# Side-chain changes in a minibinder against flagellar assembly protein H

The starting design is a 74-residue minibinder that lays its first helix against helices of the target, flagellar assembly protein H from Lachnospiraceae, and pairs a short strand with a target strand. All structures here are modeled, and the binding effects estimated from them have not been tested experimentally.

Target sequence: MLRLSDAYQIKEEEPEADLSVLVLNINPGKNQRLLETCQMLSDYSEYADRVRTYAKVMDLRSAVERAVKECIEEGILKDFLRKNRAEAIEMSIFEYDEEMHMRQVREEGLEEGLTLGWKEAEERINKLYDKLLEQNRGEDLKRAVKDTAYRRELFKEFGL

Starting design: SMPELREEVARRAAEVLSSEEFGIPLDPEAAARSSAFAGSVSPESIRRAVRRALKGARRLGSKRALALVPDENQ

Modelled complex:
């Protein structure tokens, strides 16, 4: 197993591909040298952690707005968050909802009456969302997260 | 925009990782455009980020990509 301060290297399953992904765990104490050397990565990790922490105890929009306000005040990603405040809030909300939605899709795979396993249902949804992101269809993605019928129509559109 | 922030974060990380101190053979621009961020440390979130990074690297002809796992406060 290849290591960079508790990092992982994962290879694509196909035998001919020499293609790998370096998975970087940025938890405290894991990739300390990297986080100490790359301030922007450390700042991003802190911002994301605050959103997750506050979202446990308040509604998501409030959690994101608080995290942004605090990070600006503390100099964490300050230039970016000040210049892009509204956009950062909306995208952080979108990203958090997407993760919660994927957990729900896993549970709902059996409810939809399809014979697909829960892993296959999750994979199918991931492919759909990847295609929407590739085509810059963020609004369609936001709707697809909350609207099962619309999501089904998108599956047909992409032949998934 | 938020996509620009994530690309810049990944570019900076790849620049540091490819430096003499870390010695990981990454192309910062390719890594920026192919990187993915996991929403949590759950196995499902990590698998999703890894698949997205692999897809991006394949599209760009890169040999290596980044998947960044956020801090898990559990």
């Amino acid at each position: 197993m290849l290591r960079l301060s508790d990092a992982y290297q994962i290879k694509e399953e196909e035998p001919e591909a020499d293609l790998s992904v370096l998975v970087l765990n940025i938890n405290p104490g894991k990739n300390q040298r990297l986080l100490e050397t790359c301030q922007m990565l450390s700042d991003y990790s802190e911002y994301a952690d605050r959103v997750r922490t506050y979202a446990k105890v308040m509604d998501l929009r409030s959690a994101v707005e608080r995290a942004v306000k605090e990070c600006i005040e503390e100099g964490i990603l300050k230039d970016f968050l000040r210049k892009n405040r509204a956009e950062a809030i909306e995208m952080s909300i979108f990203e958090y909802d997407e993760e919660m939605h994927m957990r729900q899709v896993r549970e709902e795979g059996l409810e939809e009456g399809l014979t697909l396993g829960w892993k296959e249902a999750e994979e199918r949804i991931n492919k759909l969302y990847d295609k929407l992101l590739e085509q810059n269809r963020g609004e369609d993605l936001k709707r697809a997260v909350k609207d099962t019928a619309y999501r089904r129509e998108l599956f047909k559109e992409f032949g998934l | 925009s938020m996509p620009e922030l994530r690309e810049e974060v990944a570019r900076r990380a790849a620049e540091v990782l490819s430096s003499e101190e870390f010695g990981i053979p990454l192309d910062p621009e390719a890594a920026a455009r192919s990187s993915a961020f996991a929403g949590s440390v759950s196995p499902e979130s990590i698998r999703r980020a890894v698949r997205r990074a692999l897809k991006g690297a394949r599209r760009l002809g890169s040999k290596r990509a980044l998947a960044l796992v956020p801090d898990e406060n559990q």

Along the binder's first helix, Met2, Leu5, Val9 and Val16 cover a largely hydrophobic target surface that includes Leu34, Met40, Leu41, Tyr44 and Phe80. Binder Lys63, Ala65, Ala67 and Val69 form backbone hydrogen bonds along target residues Ser20 to Ile26. The binder's third helix rests against target Ile10, Leu19 and Val21.

Each design is compared with the working design, the best up to that point, beginning with this one.

## Ala13Met

With Ala13Met, the design is predicted to bind far worse. Ala13, in the binder's first helix, only grazes target Cys38 and Leu41, and the methionine version has no reliable placement on the target. Light contact need not mean spare room: a longer side chain probably crowds the helices. Alanine stays.

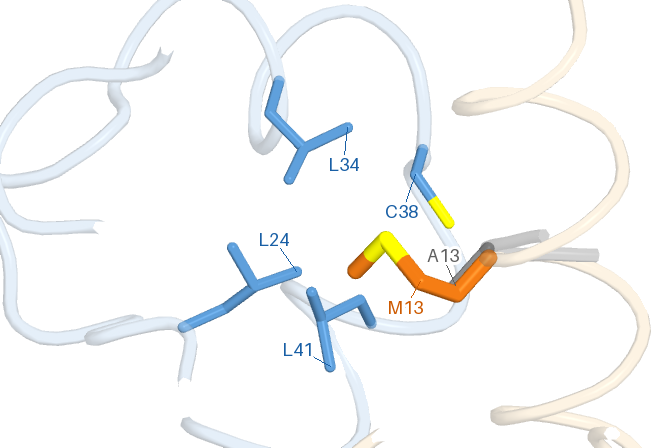
Ala13Met, with the old side chain in gray, the new one in orange, and target Leu24, Leu34, Cys38 and Leu41 in blue. Dashes in these pictures mark polar contacts in a single prediction; a bond that most other predictions lack is treated as absent in the text.

## Ser1Lys and Ala67Trp

Together, Ser1Lys and Ala67Trp make predicted binding far worse. Binder Ser1 originally touches target Glu87, while Ala67 bonds to the backbone of target Leu22 and Leu24 and sits against Val23. No dependable complex emerges afterward. Tryptophan may be too bulky for the paired strands, but the changes are not tested separately. Both are dropped.

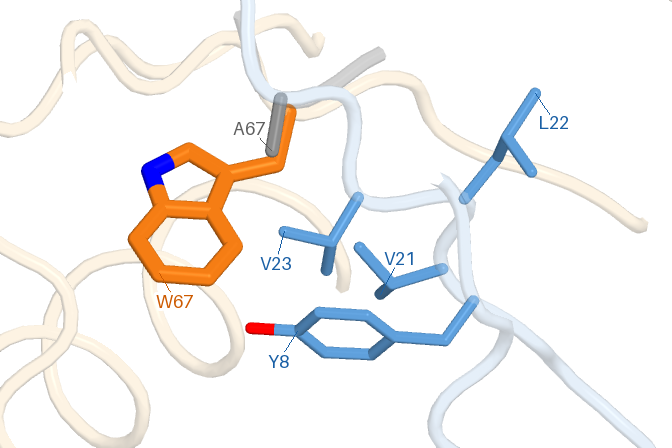
Ala67Trp beside target Tyr8, Val21, Leu22 and Val23.

## Pro70His

Pro70His is predicted to bind better. Just beyond the binder's strand, proline makes only glancing contact with target Ile26, Asn27 and Arg52. Histidine settles against target Ile26, Tyr44 and Ala48, so it likely fills space that proline cannot reach. This becomes the working design.

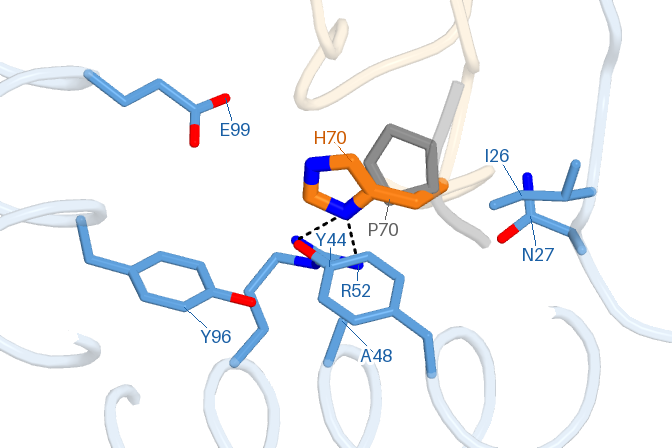
Pro70His among target Ile26, Asn27, Tyr44, Ala48 and Arg52.

## Arg64Leu and His70Gln

Combining Arg64Leu with His70Gln leaves predicted binding about the same. In the binder's strand, position 64 trades a hydrogen bond to target Gln9 for contact with Ser20. Gln70 keeps target Ile26 but meets Arg52 in place of Tyr44 and Ala48. The changes could each be neutral or could cancel, and neither is kept.

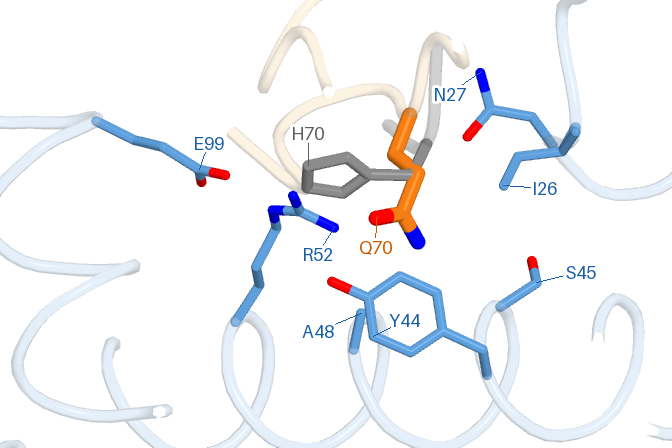
His70Gln near target Ile26, Tyr44, Ala48 and Arg52.

## Leu68Lys

The Leu68Lys design is predicted to bind far worse. From the binder's strand, leucine lies against target Leu24 and Ile26; with lysine, the binder's position becomes uncertain. Burying a charge among these hydrophobic side chains is probably costly, and leucine remains.

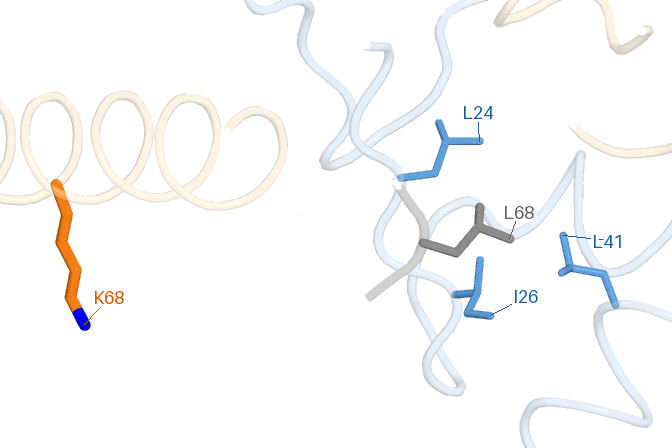
Leu68Lys laid onto the earlier design's pose, with target Leu24, Ile26 and Leu41.

## Val69Ser

Predicted binding worsens with Val69Ser. This strand position keeps its backbone bonds to target Leu24 and Ile26, but exchanges valine's packing against Leu24 for a hydrogen bond to that residue's backbone. Binder Ala67 also loses target Val23, and binder Glu72 loses target Asn27. The new bond apparently cannot repay these losses, so valine stays.

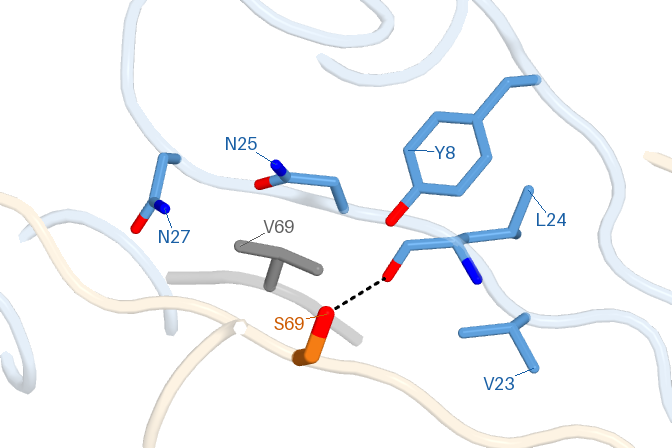
Val69Ser alongside target Val23, Leu24, Asn25 and Asn27.

## Glu21Pro

Glu21Pro is predicted to bind worse. The glutamate, in a binder loop, forms a salt bridge with target Arg33. Proline gives that up and instead contacts target Leu2, including a backbone hydrogen bond. The charge pair seems more valuable, although proline may also constrain the loop. The change is set aside.

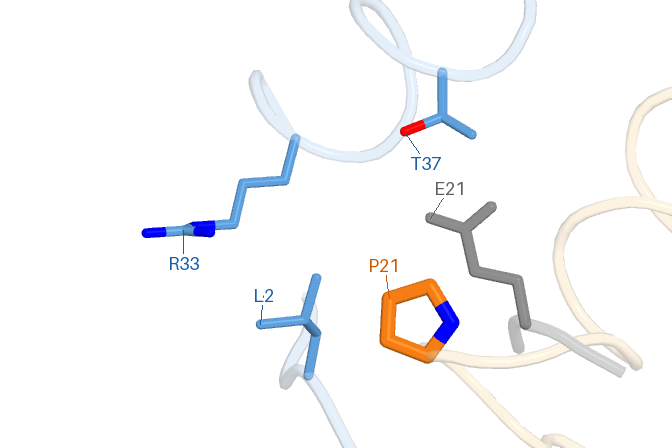
Glu21Pro with target Leu2, Arg33 and Thr37.

## His70Tyr

His70Tyr gives a design predicted to bind worse. Tyrosine retains target Ile26 and Ala48, adds contact and a hydrogen bond with Arg52, and loses Tyr44. Its larger ring may fit less comfortably despite the added bond. Histidine is retained.

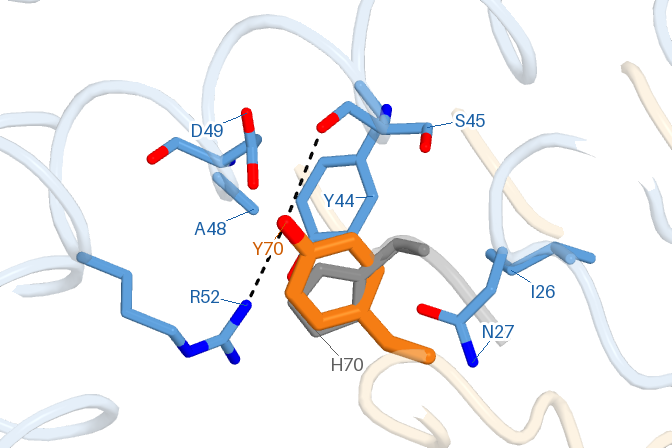
His70Tyr surrounded by target Ile26, Tyr44, Ala48 and Arg52.

## Val9Ile

With Val9Ile, the binder is predicted to bind worse. Either side chain reaches target Met40, Leu41 and Tyr44 from the first helix. However, binder Leu5 and Arg6 lose their packing against target Tyr44, and Arg6 also against target Glu95. The extra carbon may prop the helix away from the surface, and valine is kept.

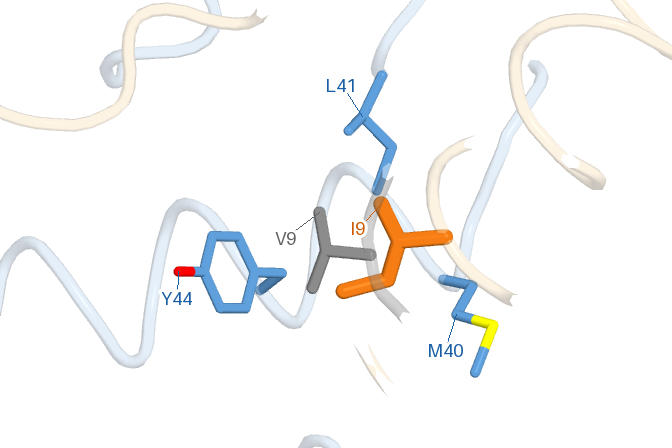
Val9Ile facing target Met40, Leu41 and Tyr44.

## His70Phe

The prediction for His70Phe is worse binding. Phenylalanine keeps target Ile26, Tyr44 and Ala48 and adds Arg52. Meanwhile, binder Asp71 loses its salt bridge to that arginine, and binder Val69 loses its packing with target Leu24. The ring may gain contact at its neighbors' expense, and it is not adopted.

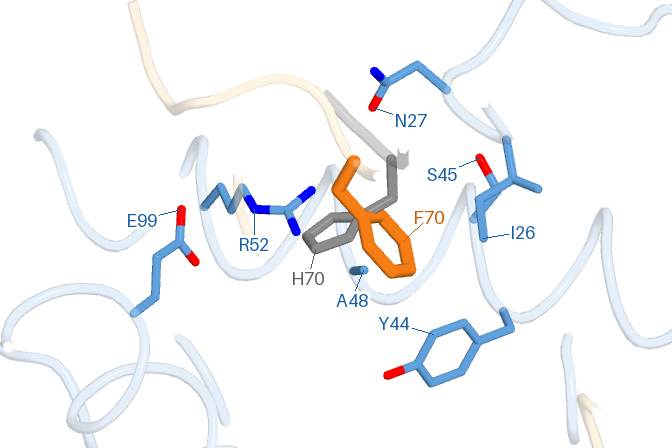
His70Phe amid target Ile26, Tyr44, Ala48 and Arg52.

## Val9Ile and His70Leu

Paired, Val9Ile and His70Leu are predicted to bind worse. Ile9 lacks valine's contact with target Leu41, and binder Arg6 again loses packing with target Tyr44 and Glu95. Leu70 touches the same target residues as histidine. Since Val9Ile is unfavorable alone, it could account for the result, leaving leucine's effect unclear. Neither goes forward.

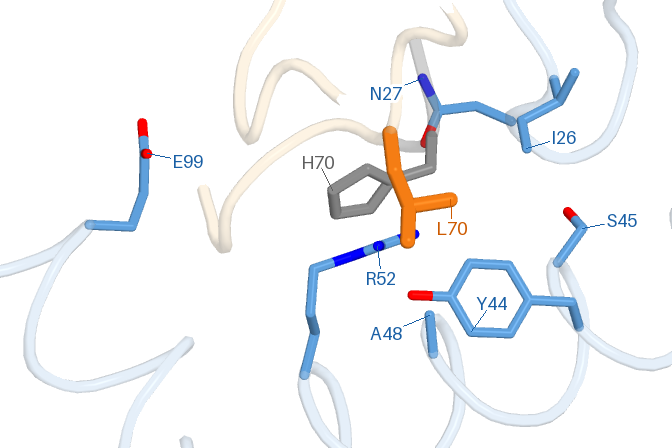
His70Leu next to target Ile26, Tyr44, Ala48 and Arg52.

## Ser40Asp and His70Phe

A design carrying Ser40Asp and His70Phe is predicted to bind about as well as the working design. There, binder loop residue Ser40 has no consistent partner, whereas Asp40 forms a salt bridge with target Arg103. Phe70 adds target Asn27, Ser45 and Arg52 to histidine's contacts, while binder Asp71 again loses its salt bridge. Because His70Phe alone fares worse, aspartate plausibly compensates. The working design stays as it is.

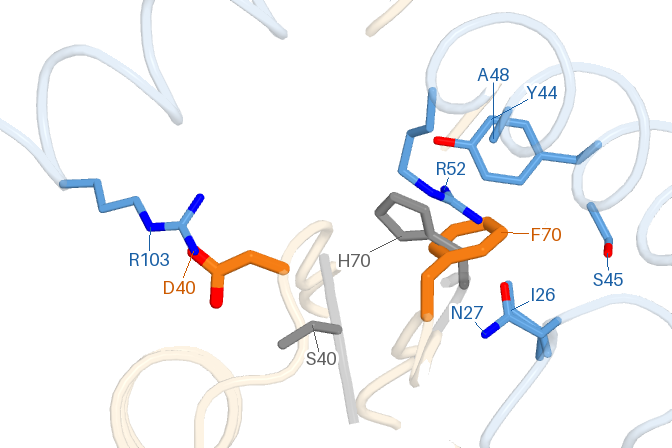
His70Phe and Ser40Asp with target Ile26, Tyr44, Arg52 and Arg103.

## Arg58Tyr

Arg58Tyr is predicted to bind far worse. From the binder's third helix, arginine forms a salt bridge with target Glu12 and leans on Leu19. Tyrosine finds no lasting contact, and the binder shifts, losing contacts as far away as target Ala88. The salt bridge may help hold the whole arrangement in place. Arginine stays.

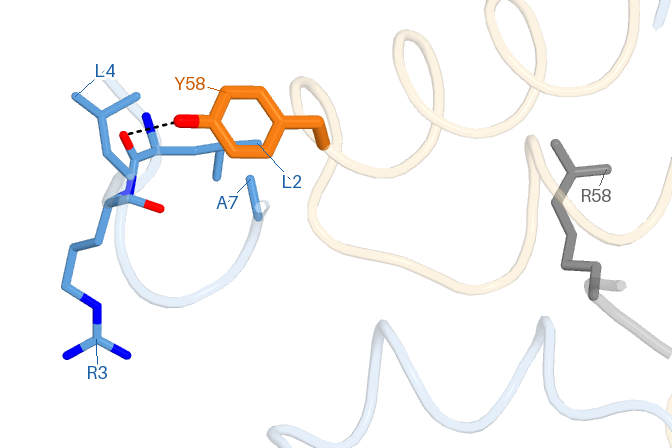
Arg58Tyr with the old binder laid onto the new pose, showing target Leu2, Arg3, Leu4 and Ala7.

## Met2Leu

Met2Leu makes predicted binding worse. At the start of the binder's first helix, methionine reaches target Ala88, whereas leucine meets Met91 and Glu95. Elsewhere, binder Arg58 loses target Leu19, and binder Glu72 loses target Asn27. Methionine's flexible, unbranched chain may suit this surface better, and it is retained.

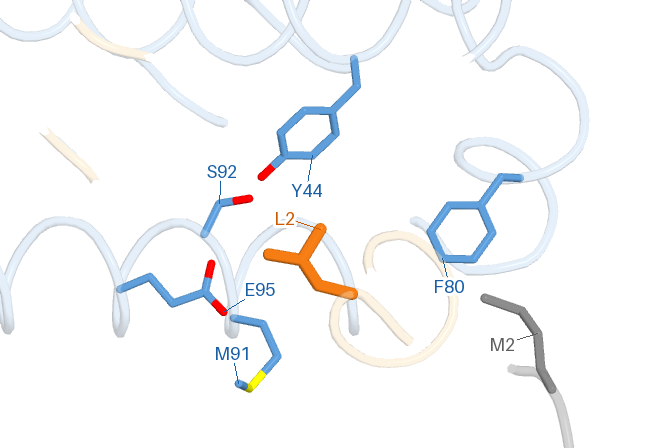
Met2Leu with the old binder laid onto the new pose, near target Phe80, Met91 and Glu95.

## Lys63Asn and Glu72Val

Predicted binding is essentially unchanged by Lys63Asn with Glu72Val. Binder loop position 63 keeps its bond to target Ser20, which involves only backbone atoms. In the binder's tail, position 72 leaves target Asn27 for Tyr96 and Glu99, perhaps an even trade. Neither change is carried forward.

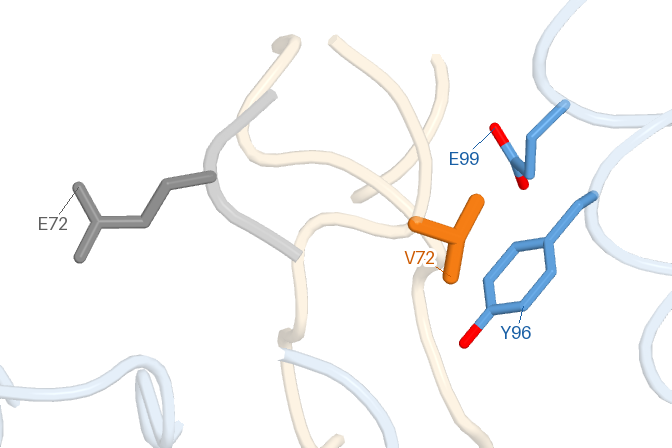
Glu72Val with the old binder laid onto the new pose, beside target Tyr96 and Glu99.

## Ala38Ser and Gly39Phe

With Ala38Ser and Gly39Phe, the design is predicted to bind better. In this binder loop, neither residue at 38 makes consistent target contact. Gly39 only brushes target Glu99, while Phe39 rests against target Glu95. Binder His70 and Asp71 gain hydrogen bonds to target Asn27 and Asn25, respectively, though some helix contacts disappear. Added packing or a reshaped loop could explain the gain, but neither change can be credited alone. Both join the working design.

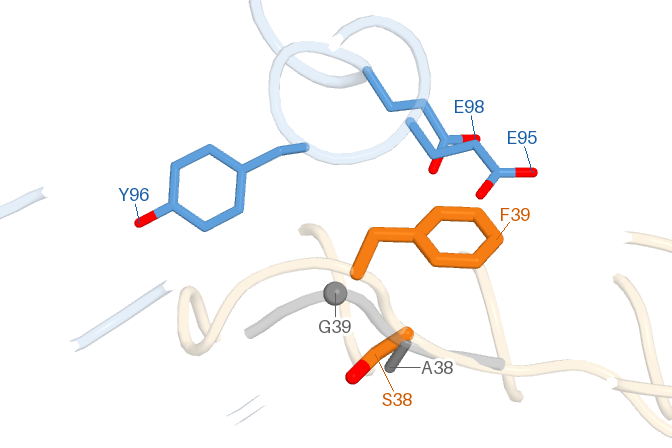
Gly39Phe and Ala38Ser with the old binder laid onto the new pose, near target Glu95, Tyr96 and Glu98.

## Phe39Val

Phe39Val is predicted to bind about equally well. Valine contacts target Tyr96 and Glu99 instead of Glu95, which suggests that this loop position does not require an aromatic ring. The working design keeps phenylalanine.

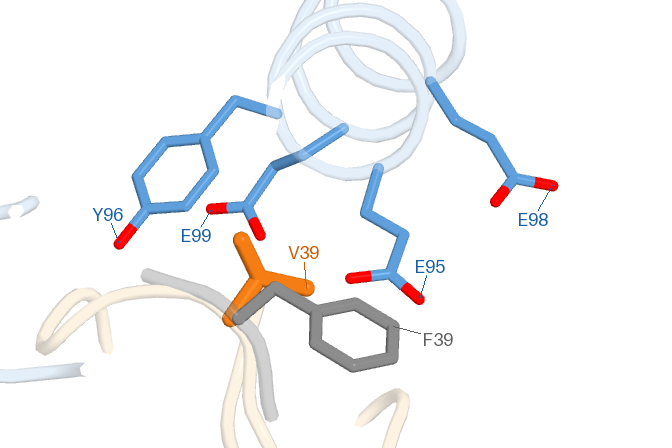
Phe39Val beside target Glu95, Tyr96, Glu98 and Glu99.

## Leu66Tyr

Far worse binding is predicted for Leu66Tyr. Leucine in the binder's strand sits against target Leu22, which tyrosine hardly reaches. Binder Ile24 also loses that partner, binder Lys63 loses its backbone bond to target Ser20, and binder Phe39 leaves target Glu95. The larger, more polar side chain probably disturbs a hydrophobic cluster and the adjoining strand pairing. Leucine stays.

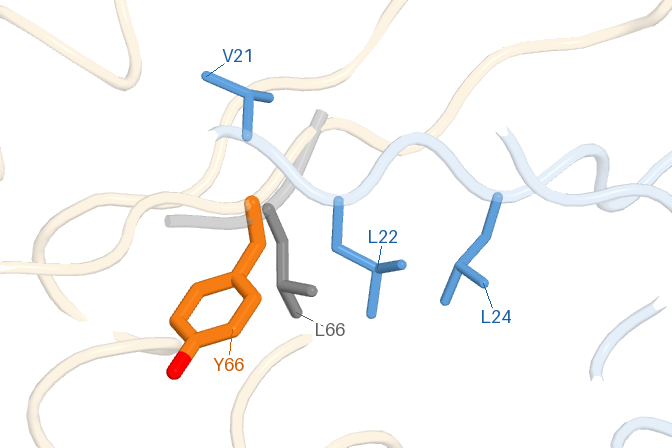
Leu66Tyr opposite target Val21, Leu22 and Leu24.

## Met2His and Arg64Tyr

The combination of Met2His and Arg64Tyr is predicted to bind far worse. In the working design, Met2 nestles among target Phe80, Ala88 and Met91, while binder Arg64 only skims target Gln9, Leu19 and Ser20. The altered binder cannot be placed reliably. A polar histidine in that hydrophobic patch is a plausible cause, but tyrosine may contribute. Both are dropped.

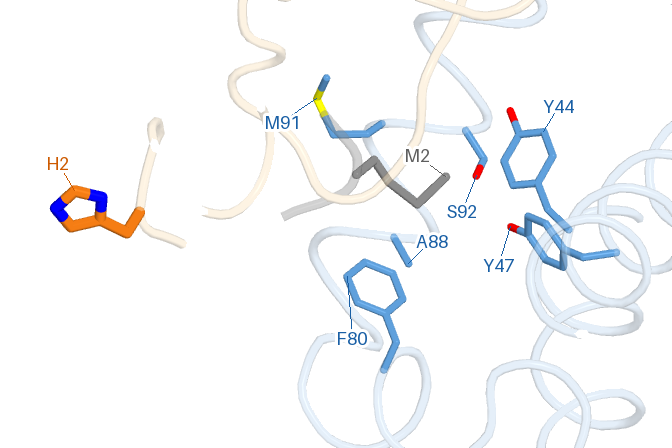
Met2His laid onto the earlier design's pose, among target Tyr44, Phe80, Ala88 and Met91.

## The final design: Ala38Ser, Gly39Phe and Pro70His

The best design in the series carries Ala38Ser, Gly39Phe and Pro70His. It is predicted to bind far better than the start, with a confidently modeled interface.

Final design: SMPELREEVARRAAEVLSSEEFGIPLDPEAAARSSAFSFSVSPESIRRAVRRALKGARRLGSKRALALVHDENQ

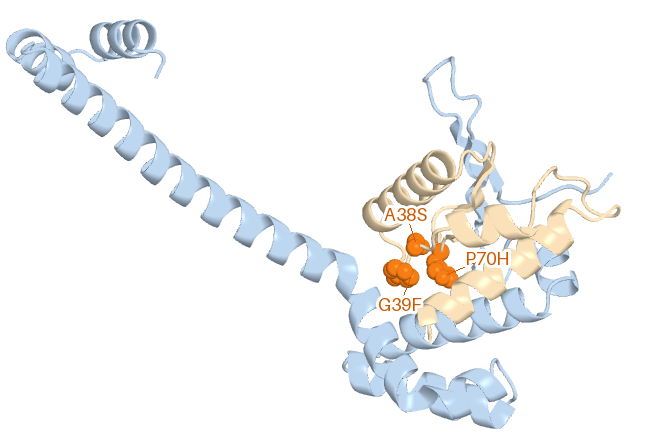
The whole final complex, with the target in pale blue, the binder in pale orange, and side chains that differ from the start as orange spheres.

## What this target wants from a binder

The predictions favor a binder strand paired with target Ser20 to Ile26 and backed by aliphatic side chains: leucine at binder positions 66 and 68, and valine at 69. On the binder's first helix, they favor methionine at 2, valine at 9 and a small alanine at 13. They also favor keeping binder Glu21 opposite target Arg33, and binder Arg58 opposite target Glu12.

At binder position 70, histidine fares better than proline, phenylalanine or tyrosine; in the final model it lies against target Ile26 and hydrogen bonds to Asn27 and Arg52. Serine at binder position 38 together with phenylalanine or valine at 39 suits the target surface around Glu95 to Glu99.

The predictions argue against adding bulk where the helices or strands already meet, placing polar or charged groups on the hydrophobic strand contacts, and giving up salt bridges. A new contact is best judged alongside whatever its neighbors lose.